Substitutions in an antibody Fv against L-dopachrome isomerase

The starting design is an antibody Fv whose heavy chain (HC) and light chain (LC) both rest against L-dopachrome isomerase from Rhabditina. All structures and outcomes here are computed rather than measured, so real binding may differ.

Target sequence: MPVFSLNVNVSLSDEKKTSLLKELSDVIGKLLAKPEKYMCIHINTDQAISFAGTTQPAGFAVLKSIGGVGTAKQNNAISDKVYPIITQHVGIPGDRLYIEFVSLGAADIAFEGHTFA

Starting design: VH: QVQLQQSGPRLVRPSQTLSLTCAISGDSIDSAPVFWSWIRQSPSRGLEWLGRTYAYVFPTNDYAVSVKSRITVNPDTSRNQFTLQLNSVTPEDTALYYCARSSFEDSSYPSEPFDYWGQGTLVTVSS VL: QSALTQPASVSGSPGQSITISCTGTSSISSGFLEVNWYQQHPDKAPKVLLYEVSKRPSGVSSRFSGSKSGNTASLTISGLQAEDQADYHCSSFSFNLGYVFGGGTKLTVL

In silico complex, binder last:
């Protein structure tokens, strides 16, 4: 039940957005052991973002999931795979990108009208 | 073809650690999206899932609530095997222990079936 | 107590159809349970019979079928044969409990 939201202050072509959606879904799905059916990848471009006092290329992301996130070891393993995807495809340096990790309980997210609890 | 071969002692004293090994052939322990589980079976409790490891990139383990304070499952990628360690055993831990594989495609998650099983190891905890 | 309840035993004669039930308790969300069925002969490991309620793996006879209504899944064996005499286990997943198994059903073919 992963939801990955990426917010950046740069523009991306429709082709790059489609490619990035697919790659993030595949990589995060394998890292969390979640099928694509439950993956939600969300990309917002052209956002007003200040980072360290400037509007140079920057972003922030949030990964929410039932399981697979929450410890430094899990979150670092995910970061090791996800940061290169974003920096390479979006052109945002890693020192201008936050990734926040949110561990969900089964009662905290709904799908098809019900929570997973 | 995937095969799971179990090994380990069949008699364990109360308060000791139960240790079992499952060697894998025909697949890799770090395959994705593949889980490697320990399951036990007793006349009183039937089949009981104990825990699993997912060893793609970095091991992620899940344990049944009933044993999570006492269990460790460790993958060993160099030997293509995984182990069960169950601490502080009592006679109630006497059971037939299986290792098993599960893997998901789109619609089987999260109830992935266990498609390959080890031969089983009957472990007696003698008081 | 198991989160999945099965009858302890069922019996049938060759050629008959029988049904084994698997009912979820309040510990299992009724809207999201995908039920699997395993056949286990004496001294052997369980073998996947059905998954995702009604799907058969390659090599499993079409005599085995599955269904679900509300909190109850059912395994139906048609054209009962002597080799069907075995233990049958249902299983599912709960995010609160992990993988769960029913108590098992012993099928006797008379």

Numbering runs sequentially along each chain, not by an antibody convention. Binder residues carry HC or LC, and all others belong to the target.

In the first two heavy-chain loops, HC A32, HC F35, HC Y54 and HC Y56 cover target K30, L31 and A33, while HC V57 reaches L31 and K81 and HC F58 meets K73. In CDR-H3, HC F104 lies across A33 to P35, and HC Y109 sits among M1, K34, P35 and Y38. LC F32 rests along H114 to F116, and LC F95 fits against M1, I66, A106 and F116. Each trial alters the parent sequence, meaning the best design so far.

When you put HC D106->K into the binder, predicted affinity for the target falls. This CDR-H3 aspartate only grazes P35, and the lysine finds no lasting partner. Elsewhere, HC Y109 gains a backbone hydrogen bond to Y38, while HC Y56 leaves L31. Reversing the charge may be unfavorable near target lysines K34 and K37.

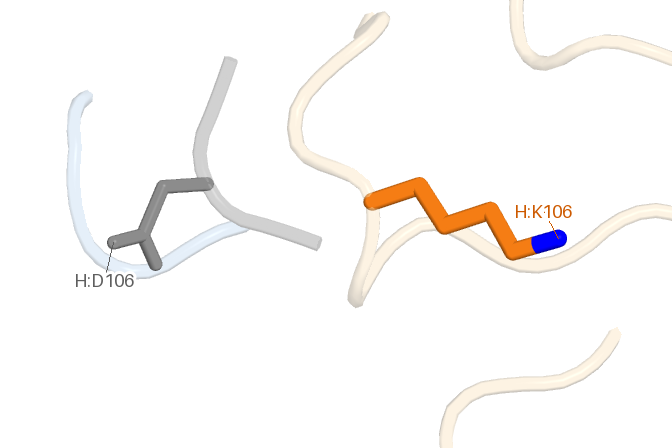
HC D106->K, with the old binder laid onto the new pose, the old side chain gray and the new one orange; target residues, blue in close-ups, are too distant to appear here. In every panel, a dashed line is a polar contact in that particular model; the description keeps to bonds found in a majority of the models.

If LC F95->L is made, binding is predicted to be poorer. The CDR-L3 ring lies against the hydrophobic patch of M1, I66, A106 and F116, whereas leucine only brushes A106 and F116. Being nonpolar is apparently insufficient without the breadth to span the patch.

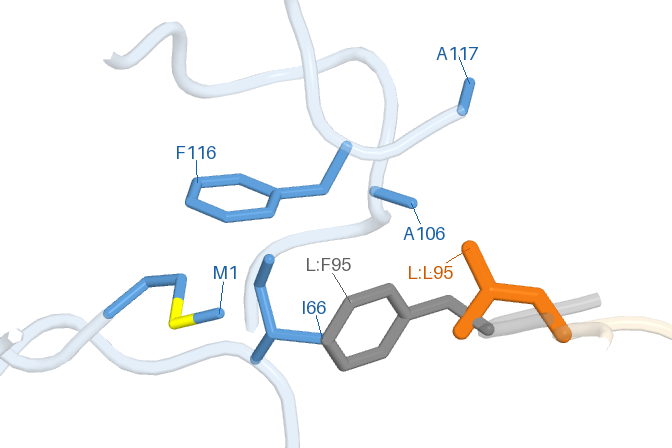
LC F95->L beside target M1, I66, A106, F116 and A117.

Per the model, binding after HC F104->V moves upward relative to the parent sequence. Valine gives up K34 but keeps A33 and P35, and nearby HC D106 now hydrogen-bonds to the E36 backbone and leans on K37. The smaller side chain may let CDR-H3 settle more closely. This substitution is carried forward.

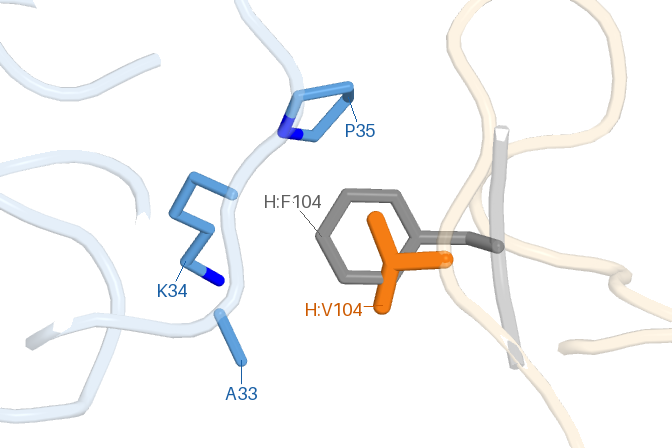
HC F104->V beside target A33, K34 and P35.

When you put HC Y56->P into the new parent sequence, predicted affinity falls sharply. The CDR-H2 tyrosine rests on K30 and L31 in a target helix, and proline holds neither. The bond from HC D106 to E36 also disappears. Besides removing a broad ring, proline restricts the backbone and may reshape the loop.

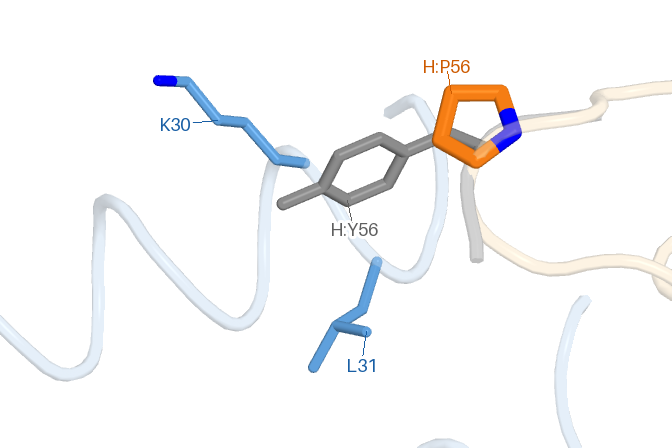
HC Y56->P beside target K30 and L31.

If HC A32->W/HC Y109->L is made, binding is expected to be much poorer. In the parent sequence, the CDR-H1 alanine touches K30, and the tyrosine nestles among M1, K34, P35 and Y38 with a hydrogen bond to K34. The variant cannot be placed reliably, so its contacts are unknown. Crowding by tryptophan and loss of the tyrosine are both plausible causes.

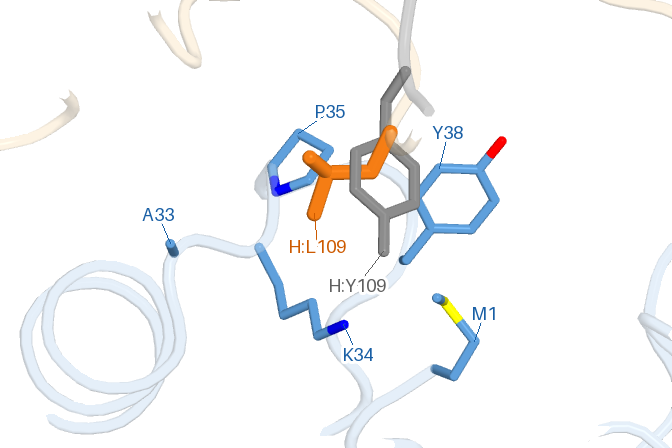
HC Y109->L with target M1, A33, K34, P35 and Y38.

Modelled binding after HC D106->R/LC S29->N moves downward. Arginine loses the aspartate's hold on E36 and K37, and HC V104 slips off A33. In CDR-L1, asparagine turns a glancing contact with A117 into packing and a hydrogen bond to its backbone. The positive charge is the likelier cause, given the earlier lysine, though this trial cannot separate the substitutions.

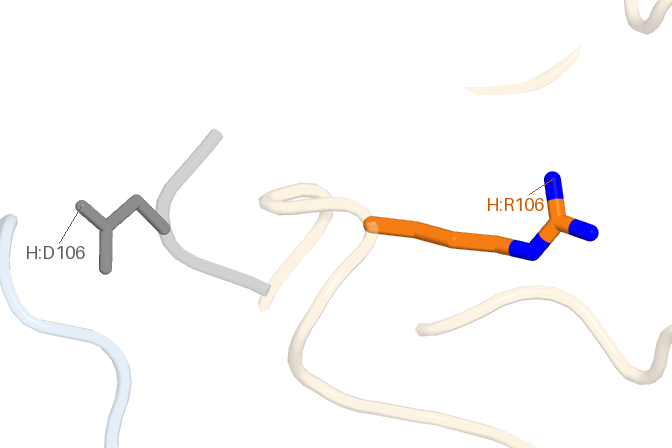
HC D106->R, with the old binder laid onto the new pose and no target residue near enough to draw.

When you put LC F95->S into the binder, predicted affinity falls steeply. Small, polar serine makes no stable contact with the patch that phenylalanine covers. The heavy chain loosens too: HC Y56 loses L31, HC V104 loses A33, and HC D106 loses its bond to E36. Together with the leucine result, this suggests that the ring helps position the whole Fv.

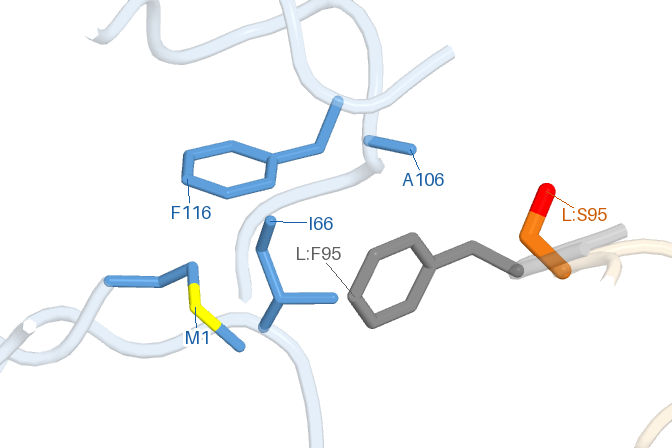
LC F95->S with target M1, I66, A106 and F116.

If HC Y56->E is made, binding is predicted to be far poorer. The ring that covers K30 and L31 is gone, and no trustworthy arrangement of the complex emerges. You might expect glutamate to pair with K30, but a lysine also offers a long nonpolar stem. Both substitutions at this position suggest that covering that stem and L31 is what counts.

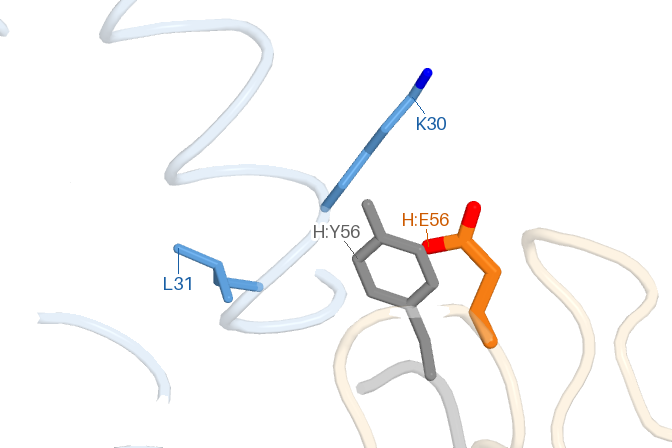
HC Y56->E with target K30 and L31.

Per the model, binding after HC Y109->M moves far downward. Methionine only skims P35, K37 and Y38, giving up the tyrosine's close packing and its hydrogen bond to K34. HC D106 also lets go of E36 and K37. A flexible chain seems unable to brace the loop as the rigid ring does.

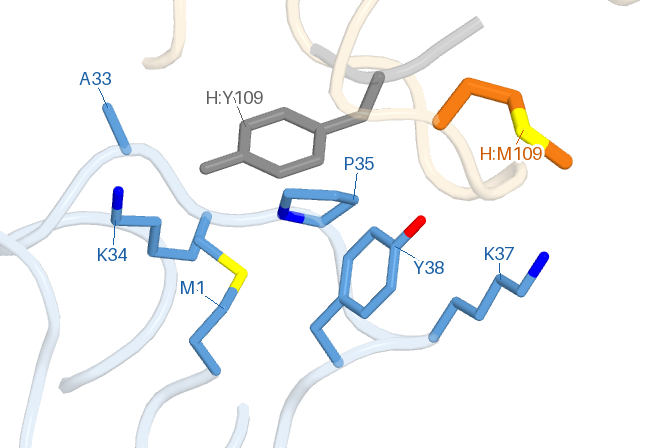
HC Y109->M with target M1, A33, K34, P35, K37 and Y38.

When you put HC A32->Q/HC Y54->L into the binder, predicted affinity falls sharply. Both original residues touch K30, and HC Y54, in CDR-H2, also rests on A33 and hydrogen-bonds to the K30 backbone. The variant has no dependable placement. A leucine side chain cannot form such a bond, which may matter, but the effects of the two substitutions cannot be told apart.

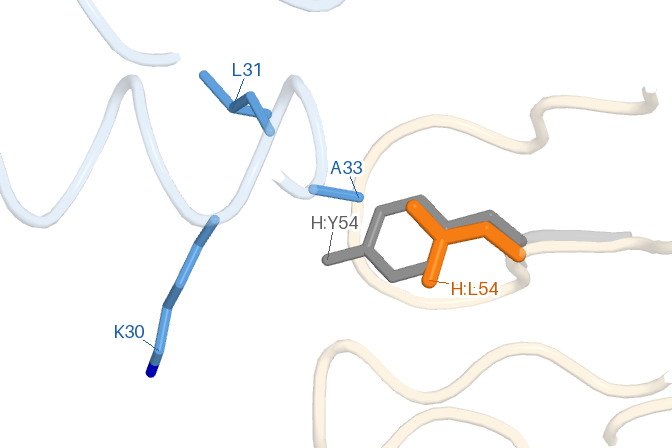
HC Y54->L, with the variant laid onto the earlier design's pose, beside target K30, L31 and A33.

If HC A32->V/LC F32->H is made, binding is predicted to be comparable. Valine meets K30 as alanine does. LC F32, in CDR-L1, by now only grazes T115 in the parent sequence, and histidine lies against H114 instead, while HC V104 loses A33. Both positions seem to tolerate these changes, although opposing effects could cancel. The pair is not kept.

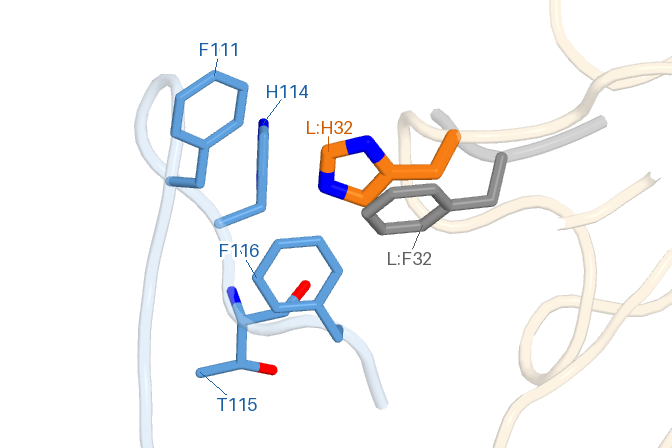
LC F32->H with target F111, H114, T115 and F116.

Modelled binding after HC D106->K/HC Y109->Q moves far downward. Lysine bonds to E36 backbone to backbone but leaves K37. Glutamine hydrogen-bonds to Y38 without reproducing the tyrosine's packing, and HC P110 moves against Y38. These contacts apparently cannot replace the originals, and either substitution could contribute.

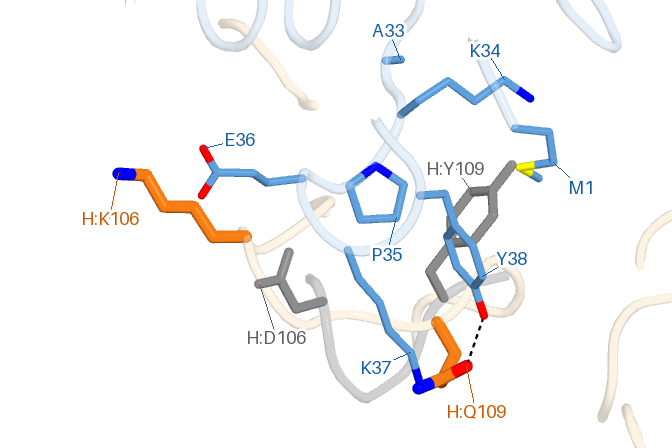
HC D106->K/HC Y109->Q with target M1 and A33 through Y38.

When you put HC D106->V into the binder, predicted affinity falls. Valine sits against P35 and K37 but lacks the hydrogen bond to E36. Since a neutral replacement also costs something, the aspartate itself probably helps.

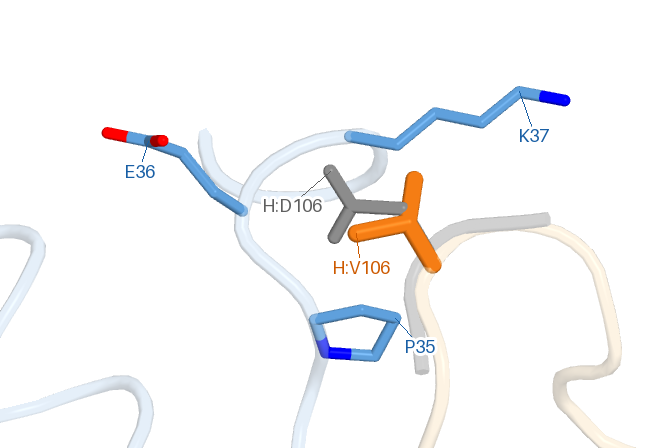
HC D106->V beside target P35, E36 and K37.

If LC F32->I is made, binding is expected to be comparable. Only a faint contact with T115 is lost, and isoleucine forms no stable new one. The parent sequence stays.

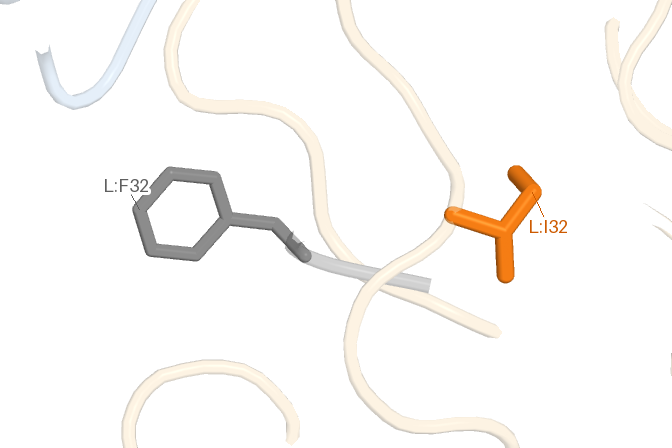
LC F32->I, with the old binder laid onto the new pose and no target residue near enough to draw.

Per the model, binding after HC Y109->I moves far downward. Isoleucine still meets K34, P35 and Y38, but loses M1 and the hydrogen bond to K34, and HC D106 releases E36 and K37. Hydrophobic bulk seems no substitute for tyrosine's reach and hydroxyl.

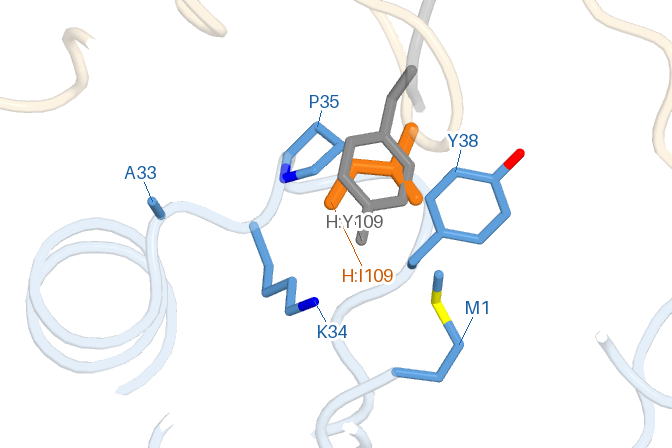
HC Y109->I with target M1, A33, K34, P35 and Y38.

When you put HC Y109->G/LC F32->R into the binder, predicted affinity falls. Glycine scarcely reaches P35 and Y38, HC P110 shifts onto Y38, HC D106 loses E36 and K37, and LC F95 leaves A106. Arginine, however, hydrogen-bonds to the backbones of F111, H114 and T115 and lies against F116. That may explain the milder loss than with other HC Y109 replacements, but this trial does not isolate the arginine.

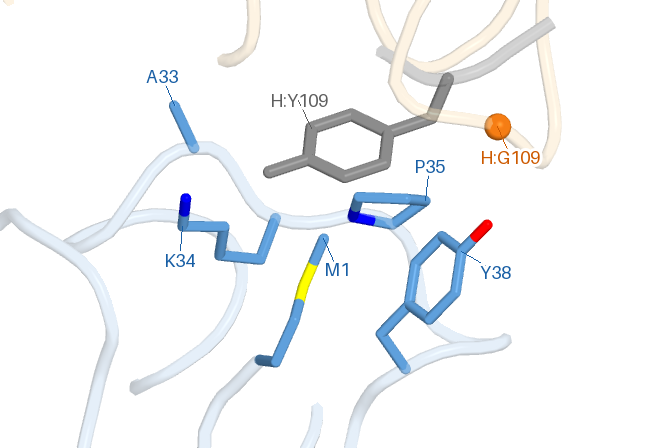
HC Y109->G with target M1, A33, K34, P35 and Y38.

If HC E105->S/LC S29->P is made, binding is predicted to be better. In CDR-H3, HC S105 grazes P35 as glutamate does, while proline firms up the CDR-L1 contact with A117. HC F58 gains A77 and HC D106 gains a hydrogen bond to the K37 backbone, though HC V104 loses A33. The loops may seat better, but neither substitution can take sole credit. Both are carried forward.

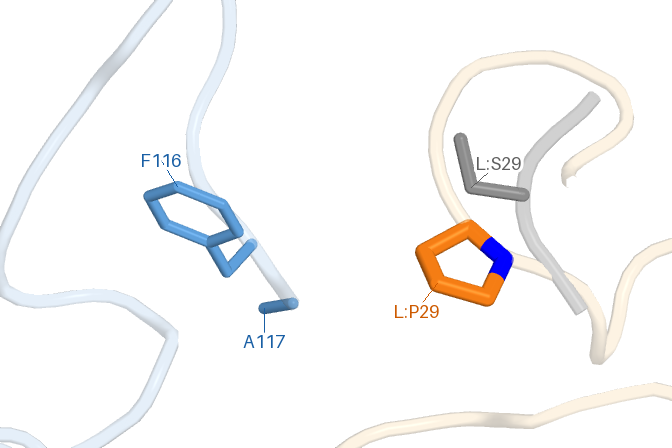
LC S29->P beside target F116 and A117.

The best design overall carries HC F104->V/HC E105->S/LC S29->P. Its interface is modelled confidently, and it is predicted to bind better than the start.

Final design: VH: QVQLQQSGPRLVRPSQTLSLTCAISGDSIDSAPVFWSWIRQSPSRGLEWLGRTYAYVFPTNDYAVSVKSRITVNPDTSRNQFTLQLNSVTPEDTALYYCARSSVSDSSYPSEPFDYWGQGTLVTVSS VL: QSALTQPASVSGSPGQSITISCTGTSSIPSGFLEVNWYQQHPDKAPKVLLYEVSKRPSGVSSRFSGSKSGNTASLTISGLQAEDQADYHCSSFSFNLGYVFGGGTKLTVL

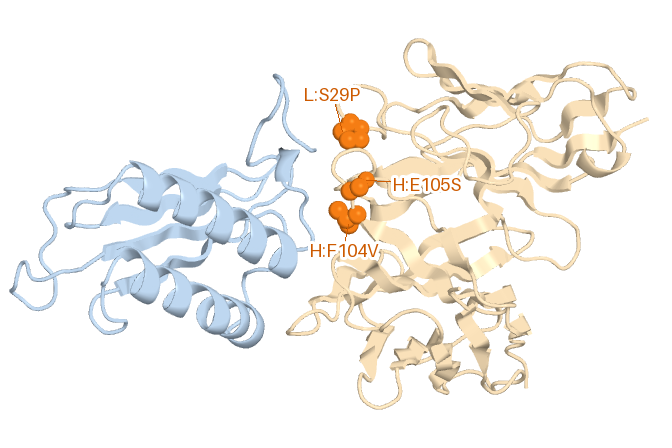
The final complex, with the target pale blue, the binder pale orange and side chains that differ from the start as orange spheres.

Against this target, the predictions favor aromatic anchors: HC Y109 among M1, K34, P35 and Y38, HC Y56 over K30 and L31, and LC F95 across the hydrophobic patch. HC Y54 probably belongs with them, though it is only changed in a pair. The predictions also favor a compact valine at HC 104, an aspartate at HC 106 to bond with the target backbone, and HC S105 together with LC P29. LC 32 leaves room for variation. Avoid nonaromatic replacements for the anchors and positive or hydrophobic side chains at HC 106, and be cautious with long or bulky ones at HC 32.